A mostly greasy face of β-strands poses a particular chemical problem: a binder must cover leucines, valines and aromatic rings closely while accommodating the polar and charged groups around them. Here that face belonged to a bacterial DUF3459 domain-containing protein, and the binder was a nanobody. All structures and binding effects described here were computed, and none was measured.

Target sequence: MYRLHQELIGLRRRHRWLHRARTEAVHVANEQLVYRSAGDGGRLLVALNLADAPARVPAPGAGELLAGAATVGGGSAQLPPHGWAVLAG

Starting nanobody: QVQLQESGGGSVQAGGSLRLSCVASGSTSNILEEDWYRQAPGKQRELVAGIILGVVAIYGDFVKGRFTISRDNAKNTVYLQMDSLKPEDTAVYYCAALTLERGRPLATYWGHGTQVTVSS

Backbone model:
Amino acid sequence: MYRLHQELIGLRRRHRWLHRARTEAVHVANEQLVYRSAGDGGRLLVALNLADAPARVPAPGAGELLAGAATVGGGSAQLPPHGWAVLAG
Amino acid sequence: QVQLQESGGGSVQAGGSLRLSCVASGSTSNILEEDWYRQAPGKQRELVAGIILGVVAIYGDFVKGRFTISRDNAKNTVYLQMDSLKPEDTAVYYCAALTLERGRPLATYWGHGTQVTVSS
Repeated sequence: MYRLHQELIGLRRRHRWLHRARTEAVHVANEQLVYRSAGDGGRLLVALNLADAPARVPAPGAGELLAGAATVGGGSAQLPPHGWAVLAG
Repeated sequence: QVQLQESGGGSVQAGGSLRLSCVASGSTSNILEEDWYRQAPGKQRELVAGIILGVVAIYGDFVKGRFTISRDNAKNTVYLQMDSLKPEDTAVYYCAALTLERGRPLATYWGHGTQVTVSS
């Protein structure tokens, strides 16, 4: 493994973000994050609520709750305080 | 920031097994997803496996059940168990971590890679 200067590391990071084009931000707010992770095996939504209160976040195309806790409906997900969920979609 | 160190690479005959490890240090509570990628000479880097929030595993199509990703949260270590290895699996394997830092875009940190060589 080669220790390249910070410029080459930065270029690799930019290219790797493009290689992670299967990871898209759906919603970014001060205490909320929703991103989509897509691989050859399908698509997932990952939703996080960092607040002390429940939150409703966008979850377009979300289906089955795979992990965590959420009530899914109407293109959104209701998350408990400090909650997170991984959803099919 | 997160630092990642891979280990466990080496040489094995076809049909054999290896277990790769990736130890994370630094701001590890900011990690959303940890992935293994591989790159063979002359090829583009490709996703092998990922684990989201330490819980949900994803795999590249070529894996076909031969590899398993897992996480030991107490050790901040991600493992890639590789079984039924084929010469086509010969590559440098990289660990990557997708992180969320407050007020910043999502960022990916990479390890230095570990060589896996599978002989006929």

Residues are numbered sequentially along each chain, not by an antibody scheme. Substitutions always belong to the nanobody, and target residues are marked as such. Each trial modified the best design so far, the incumbent, and was compared with it.

Trial 1 made the substitution I52Y in CDR2, where isoleucine had rested on target V46. The variant was expected to be a weaker binder and was not carried forward. It had no reliable pose, so one can only suppose that the larger ring fitted poorly in this setting.

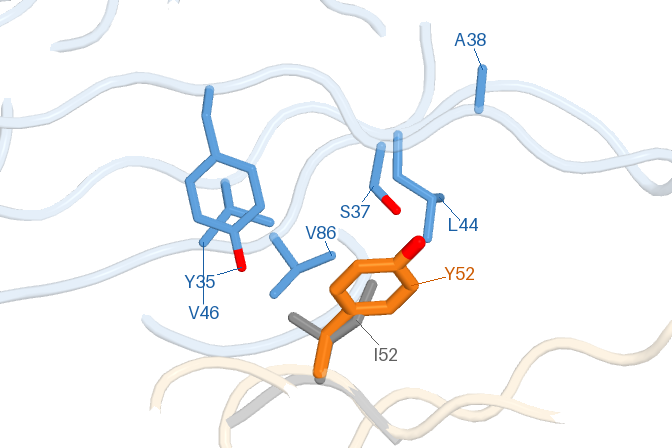
I52Y overlaid on the earlier pose near target S37, L44 and V46, with the old side chain gray, the new one orange and target residues blue. These views use one predicted model apiece and draw its polar contacts as dashes; the text goes by what most predictions agree on, which may be fewer bonds.

Trial 2 combined L53E in CDR2 with L98Y in CDR3, replacing leucines that touched target W84 and Y35, respectively. By the model, the pair was less likely to bind, and it was dropped. No dependable pose emerged. Burying a carboxylate beside tryptophan may have been costly, though the tyrosine could share the blame.

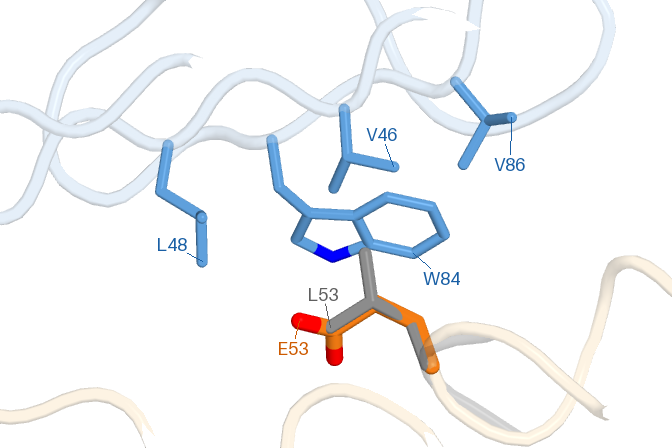
L53E overlaid on the earlier pose beside target V46, L48, W84 and V86.

Trial 3 brought E33R and E34T to CDR1, V56Y to CDR2 and A107E to CDR3. E33 had grazed target Y35 and S37, V56 lay on target V86, and the others had no lasting contact. A weaker binder was expected, so the starting design stayed. Without a trustworthy pose, the cause could not be traced.

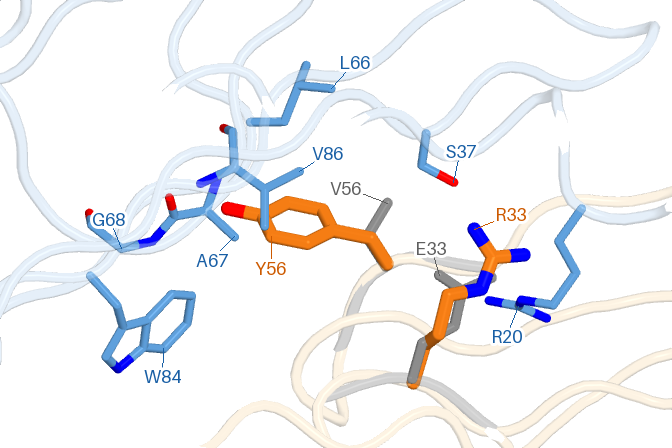
V56Y and E33R overlaid on the earlier pose among target R20, S37, L66, A67 and V86.

Trial 4 paired L53M with L100Y in CDR3. The leucines had leaned on target W84 and L33, respectively. This design was expected to be a far stronger binder and became the incumbent. M53 spanned target V46, W84 and V86, while Y100 covered target L33 and L50. Flexible methionine and a broad ring probably buried more greasy surface, although their shares were not separated.

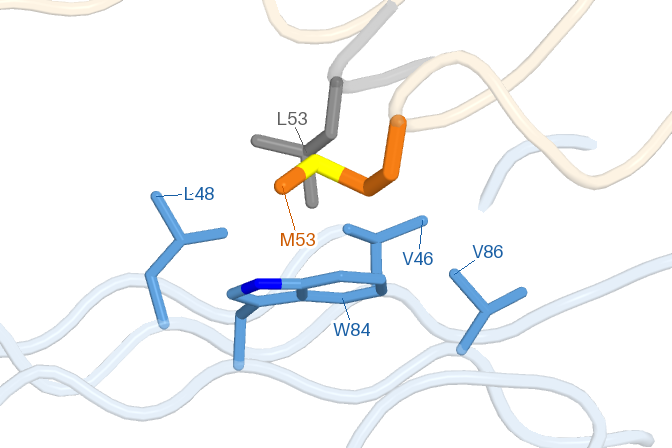
L53M with target V46, L48, W84 and V86.

Trial 5 tested L98F, at a leucine lying against target Y35. The model found it about as likely to bind, and leucine stayed. Phenylalanine met the same tyrosine, apparently adding little.

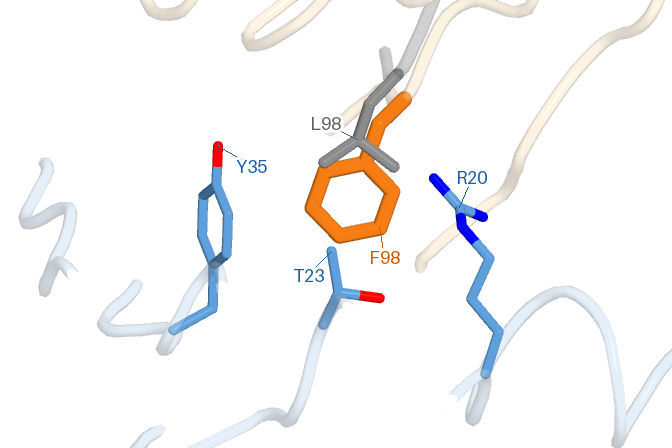
L98F with target R20, T23 and Y35.

In trial 6, Y100V replaced the ring covering target L33 and L50. The expected result was a weaker binder, so tyrosine remained. Valine reached only target L33, and the nanobody's R102 also lost contact with target L50, suggesting that this patch rewarded a long reach.

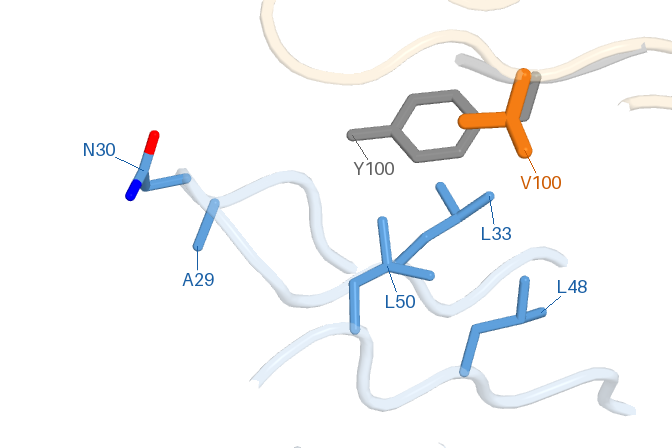
Y100V with target N30, L33, L48 and L50.

Trial 7 joined D35S in CDR1 to I52M. D35 had formed salt bridges with target R20 and R22, and I52 had touched target L44 and V46. The variant was far less likely to bind, by the model, and was discarded. Its pose was unresolved. Losing the charge that faced two arginines was a plausible cause, but methionine was not tested alone.

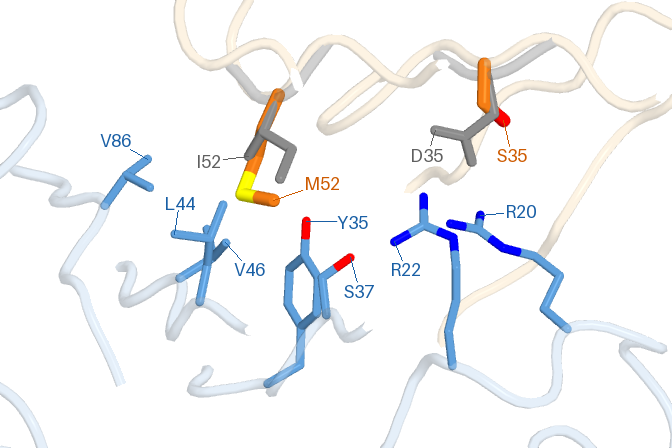
I52M and D35S overlaid on the earlier pose near target R20, R22, L44 and V46.

Trial 8 introduced R102H in CDR3, where arginine lay along target N30 and L50 and formed a salt bridge with target E31. An about equally strong binder was expected, and the incumbent held. Histidine hydrogen-bonded to target N30 and rested on target E31, so the salt bridge seemed replaceable.

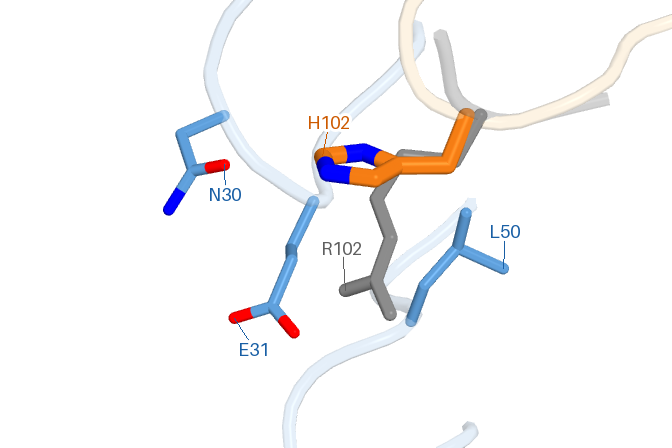
R102H with target N30, E31 and L50.

Trial 9 coupled V56Y with R104G in CDR3. Valine had contacted target V86, while arginine had no stable partner. The model rated this design more likely to bind, and both substitutions were kept. The pose shifted, with Y56 spreading across target L44, L66, A67 and V86 and G104 just brushing target V28. Wider hydrophobic coverage was a likely contributor, and glycine may have let the loop adjust. V56Y had also appeared in trial 3, a reminder that a combination's result says little about each member.

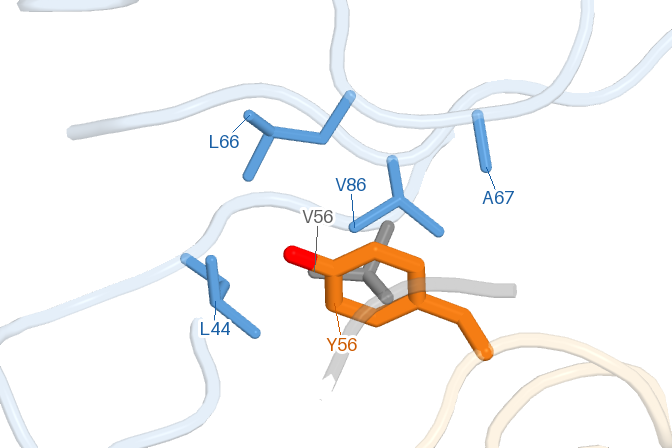
V56Y with target L44, L66, A67 and V86.

Trial 10 tried Y56F, on that same patch, with L106F in CDR3, where leucine touched target A25 and L33. It was expected to be a weaker binder, and neither substitution survived. F56 kept the tyrosine's partners, while F106 left target A25 and reached target H15, W17 and V28. These contacts did not explain the decline.

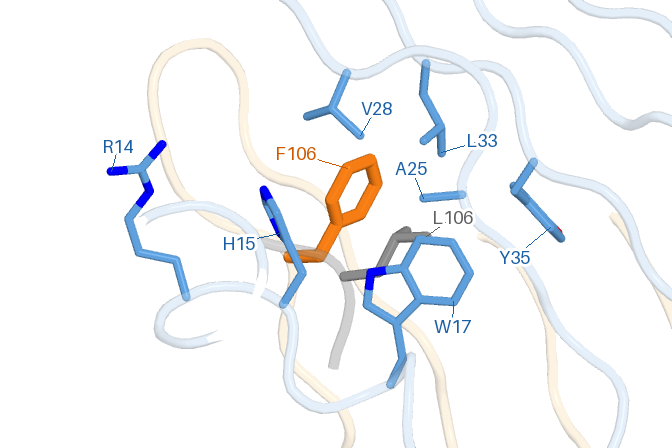
L106F with target H15, W17, A25, V28 and L33.

Trial 11 made E33S and Y100L. Glutamate had held a salt bridge to target R22 and a hydrogen bond to target Y35. Tyrosine had lain on target V28 and L33 and hydrogen-bonded to the backbone of target A29. Binding became far less likely, by the model, leaving the incumbent in place. No credible pose remained, perhaps because a charged anchor and a broad ring disappeared together.

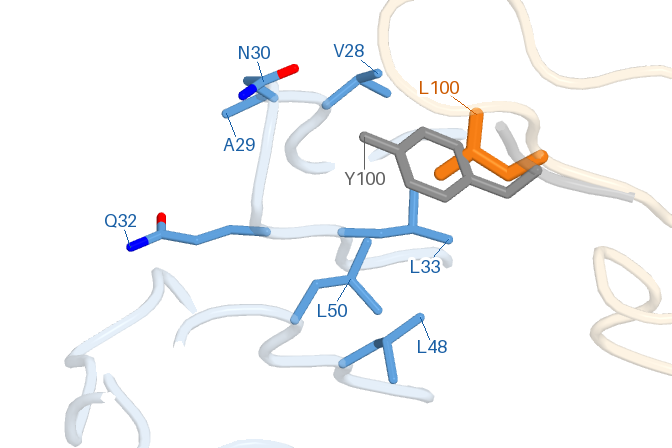
Y100L overlaid on the earlier pose near target V28, A29, L33 and L50.

Trial 12 examined Y56L alone, at the ring spanning target L44, L66, A67 and V86. A weaker binder was expected, and tyrosine was retained. Leucine touched only target L66 and V86, which suggested that breadth mattered here as well as greasiness.

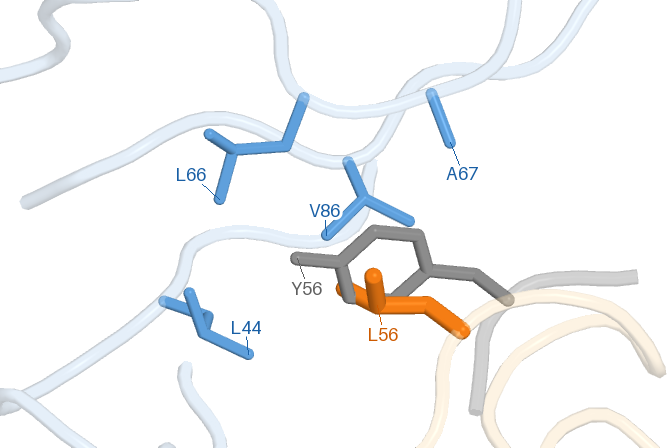
Y56L with target L44, L66, A67 and V86.

Trial 13 combined D35N, Y56K, Y100G and, in CDR3, G103A. D35 had paired with target R22, the tyrosines had covered their respective patches, and G103 had skimmed target N30. The design was expected to be a far weaker binder and was set aside. It could not be placed reliably. Removing both rings and a salt bridge probably cost too much, though no single culprit could be named.

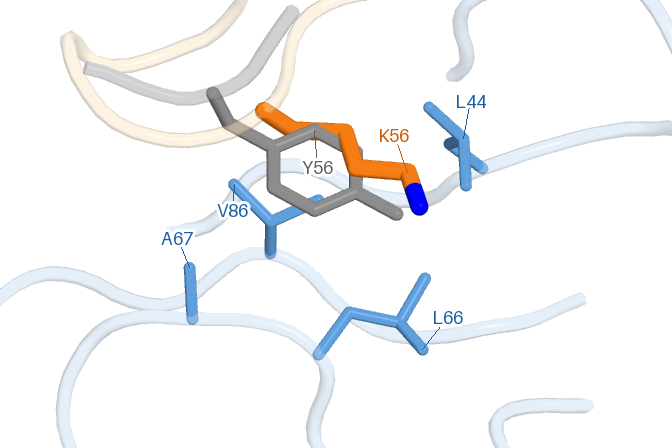
Y56K overlaid on the earlier pose near target L44, L66, A67 and V86.

Trial 14 placed I58K in CDR2, where isoleucine had only grazed target R22, S37 and L44. More likely to bind, by the model, this variant became the incumbent. Lysine lay along target A38 and L44 and hydrogen-bonded to target S37 and the backbone of target A38. A long carbon chain with a polar tip plausibly suited this mixed edge. The pose shifted, and the gain came despite E33 and D35 losing their salt bridges to target R22.

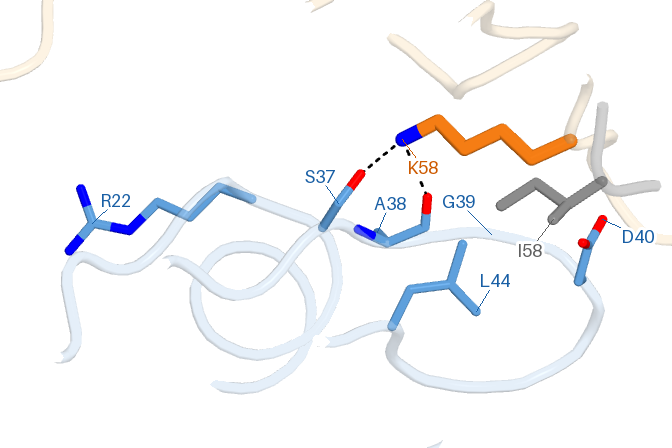
I58K with target R22, S37, A38 and L44.

Trial 15 combined I52Y with R102P, P105R and A107P in CDR3. I52 had touched target V46 and V86, while R102 had paired with target E31 and contacted target L50. The other two had no lasting partners. A stronger binder was expected, and all four substitutions were carried forward. In another shifted pose, Y52 hydrogen-bonded to target R22 and S37 and rested on target L44. E33 and D35 regained their salt bridges, while K58 traded hydrogen-bond partners. The new CDR3 residues made no persistent contacts, though they may have shaped the loop. Given trial 1, whatever Y52 offered probably depended on its changed surroundings.

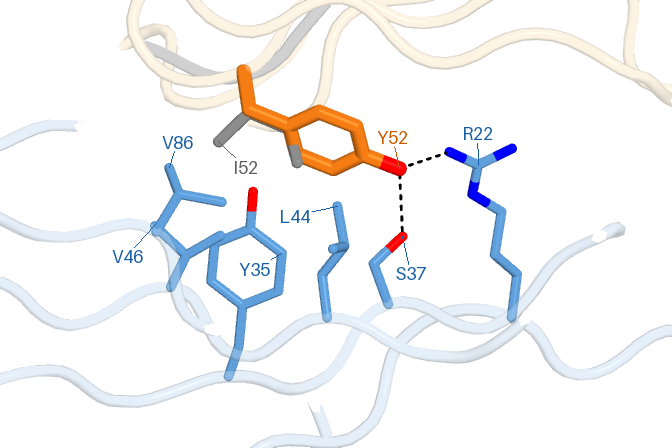
I52Y with target R22, Y35, S37, L44 and V46.

Trial 16 paired V55I in CDR2 with L98V. Valine had touched target W84, and leucine target T23 and Y35. The model judged the variant less likely to bind, so the incumbent stood. I55 still met target W84, but V98 only brushed target T23, making its shorter reach the likelier cause.

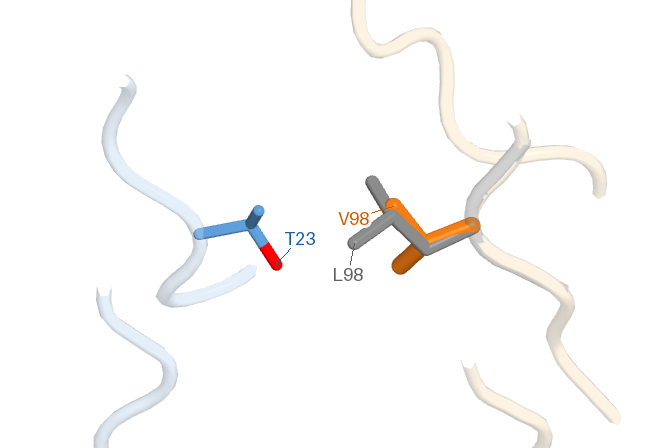
L98V near target T23, with the old binder overlaid on the new pose.

The best design overall came from trial 15 and carried I52Y, L53M, V56Y, I58K, L100Y, R102P, R104G, P105R and A107P. It was expected to be a far stronger binder than the start, and its interface was modelled with confidence.

Final nanobody: QVQLQESGGGSVQAGGSLRLSCVASGSTSNILEEDWYRQAPGKQRELVAGIYMGVYAKYGDFVKGRFTISRDNAKNTVYLQMDSLKPEDTAVYYCAALTYEPGGRLPTYWGHGTQVTVSS

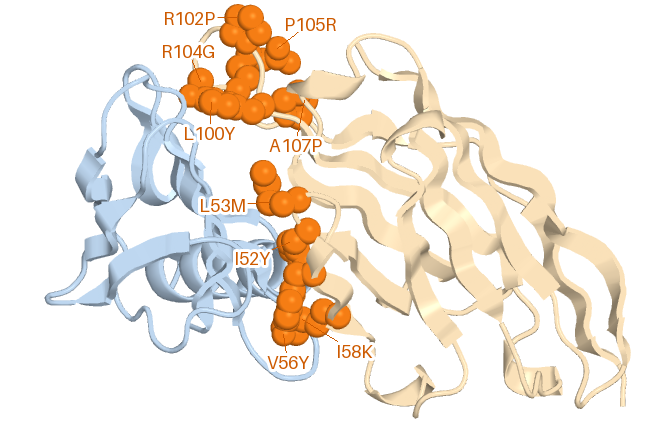
The final complex, with the target pale blue, the nanobody pale orange and side chains that differ from the start as orange spheres.

The predictions favored broad hydrophobic coverage: tyrosine at nanobody position 56 over target L44, L66, A67 and V86, tyrosine at 100 over target L33 and L50, and flexible methionine at 53 against target V46, L48 and W84. The nanobody's L32, V55, L98 and L106 filled in around them. At the polar edge, the favored design kept acidic E33 and D35 facing target R22, with lysine at 58 and, in this context, tyrosine at 52 supplying hydrogen bonds. The predictions argued most directly against smaller side chains at 56 and 100. More tentatively, because those substitutions came in groups, they discouraged placing charge at 53 or 56, shortening 98, or removing the acids at 33 and 35.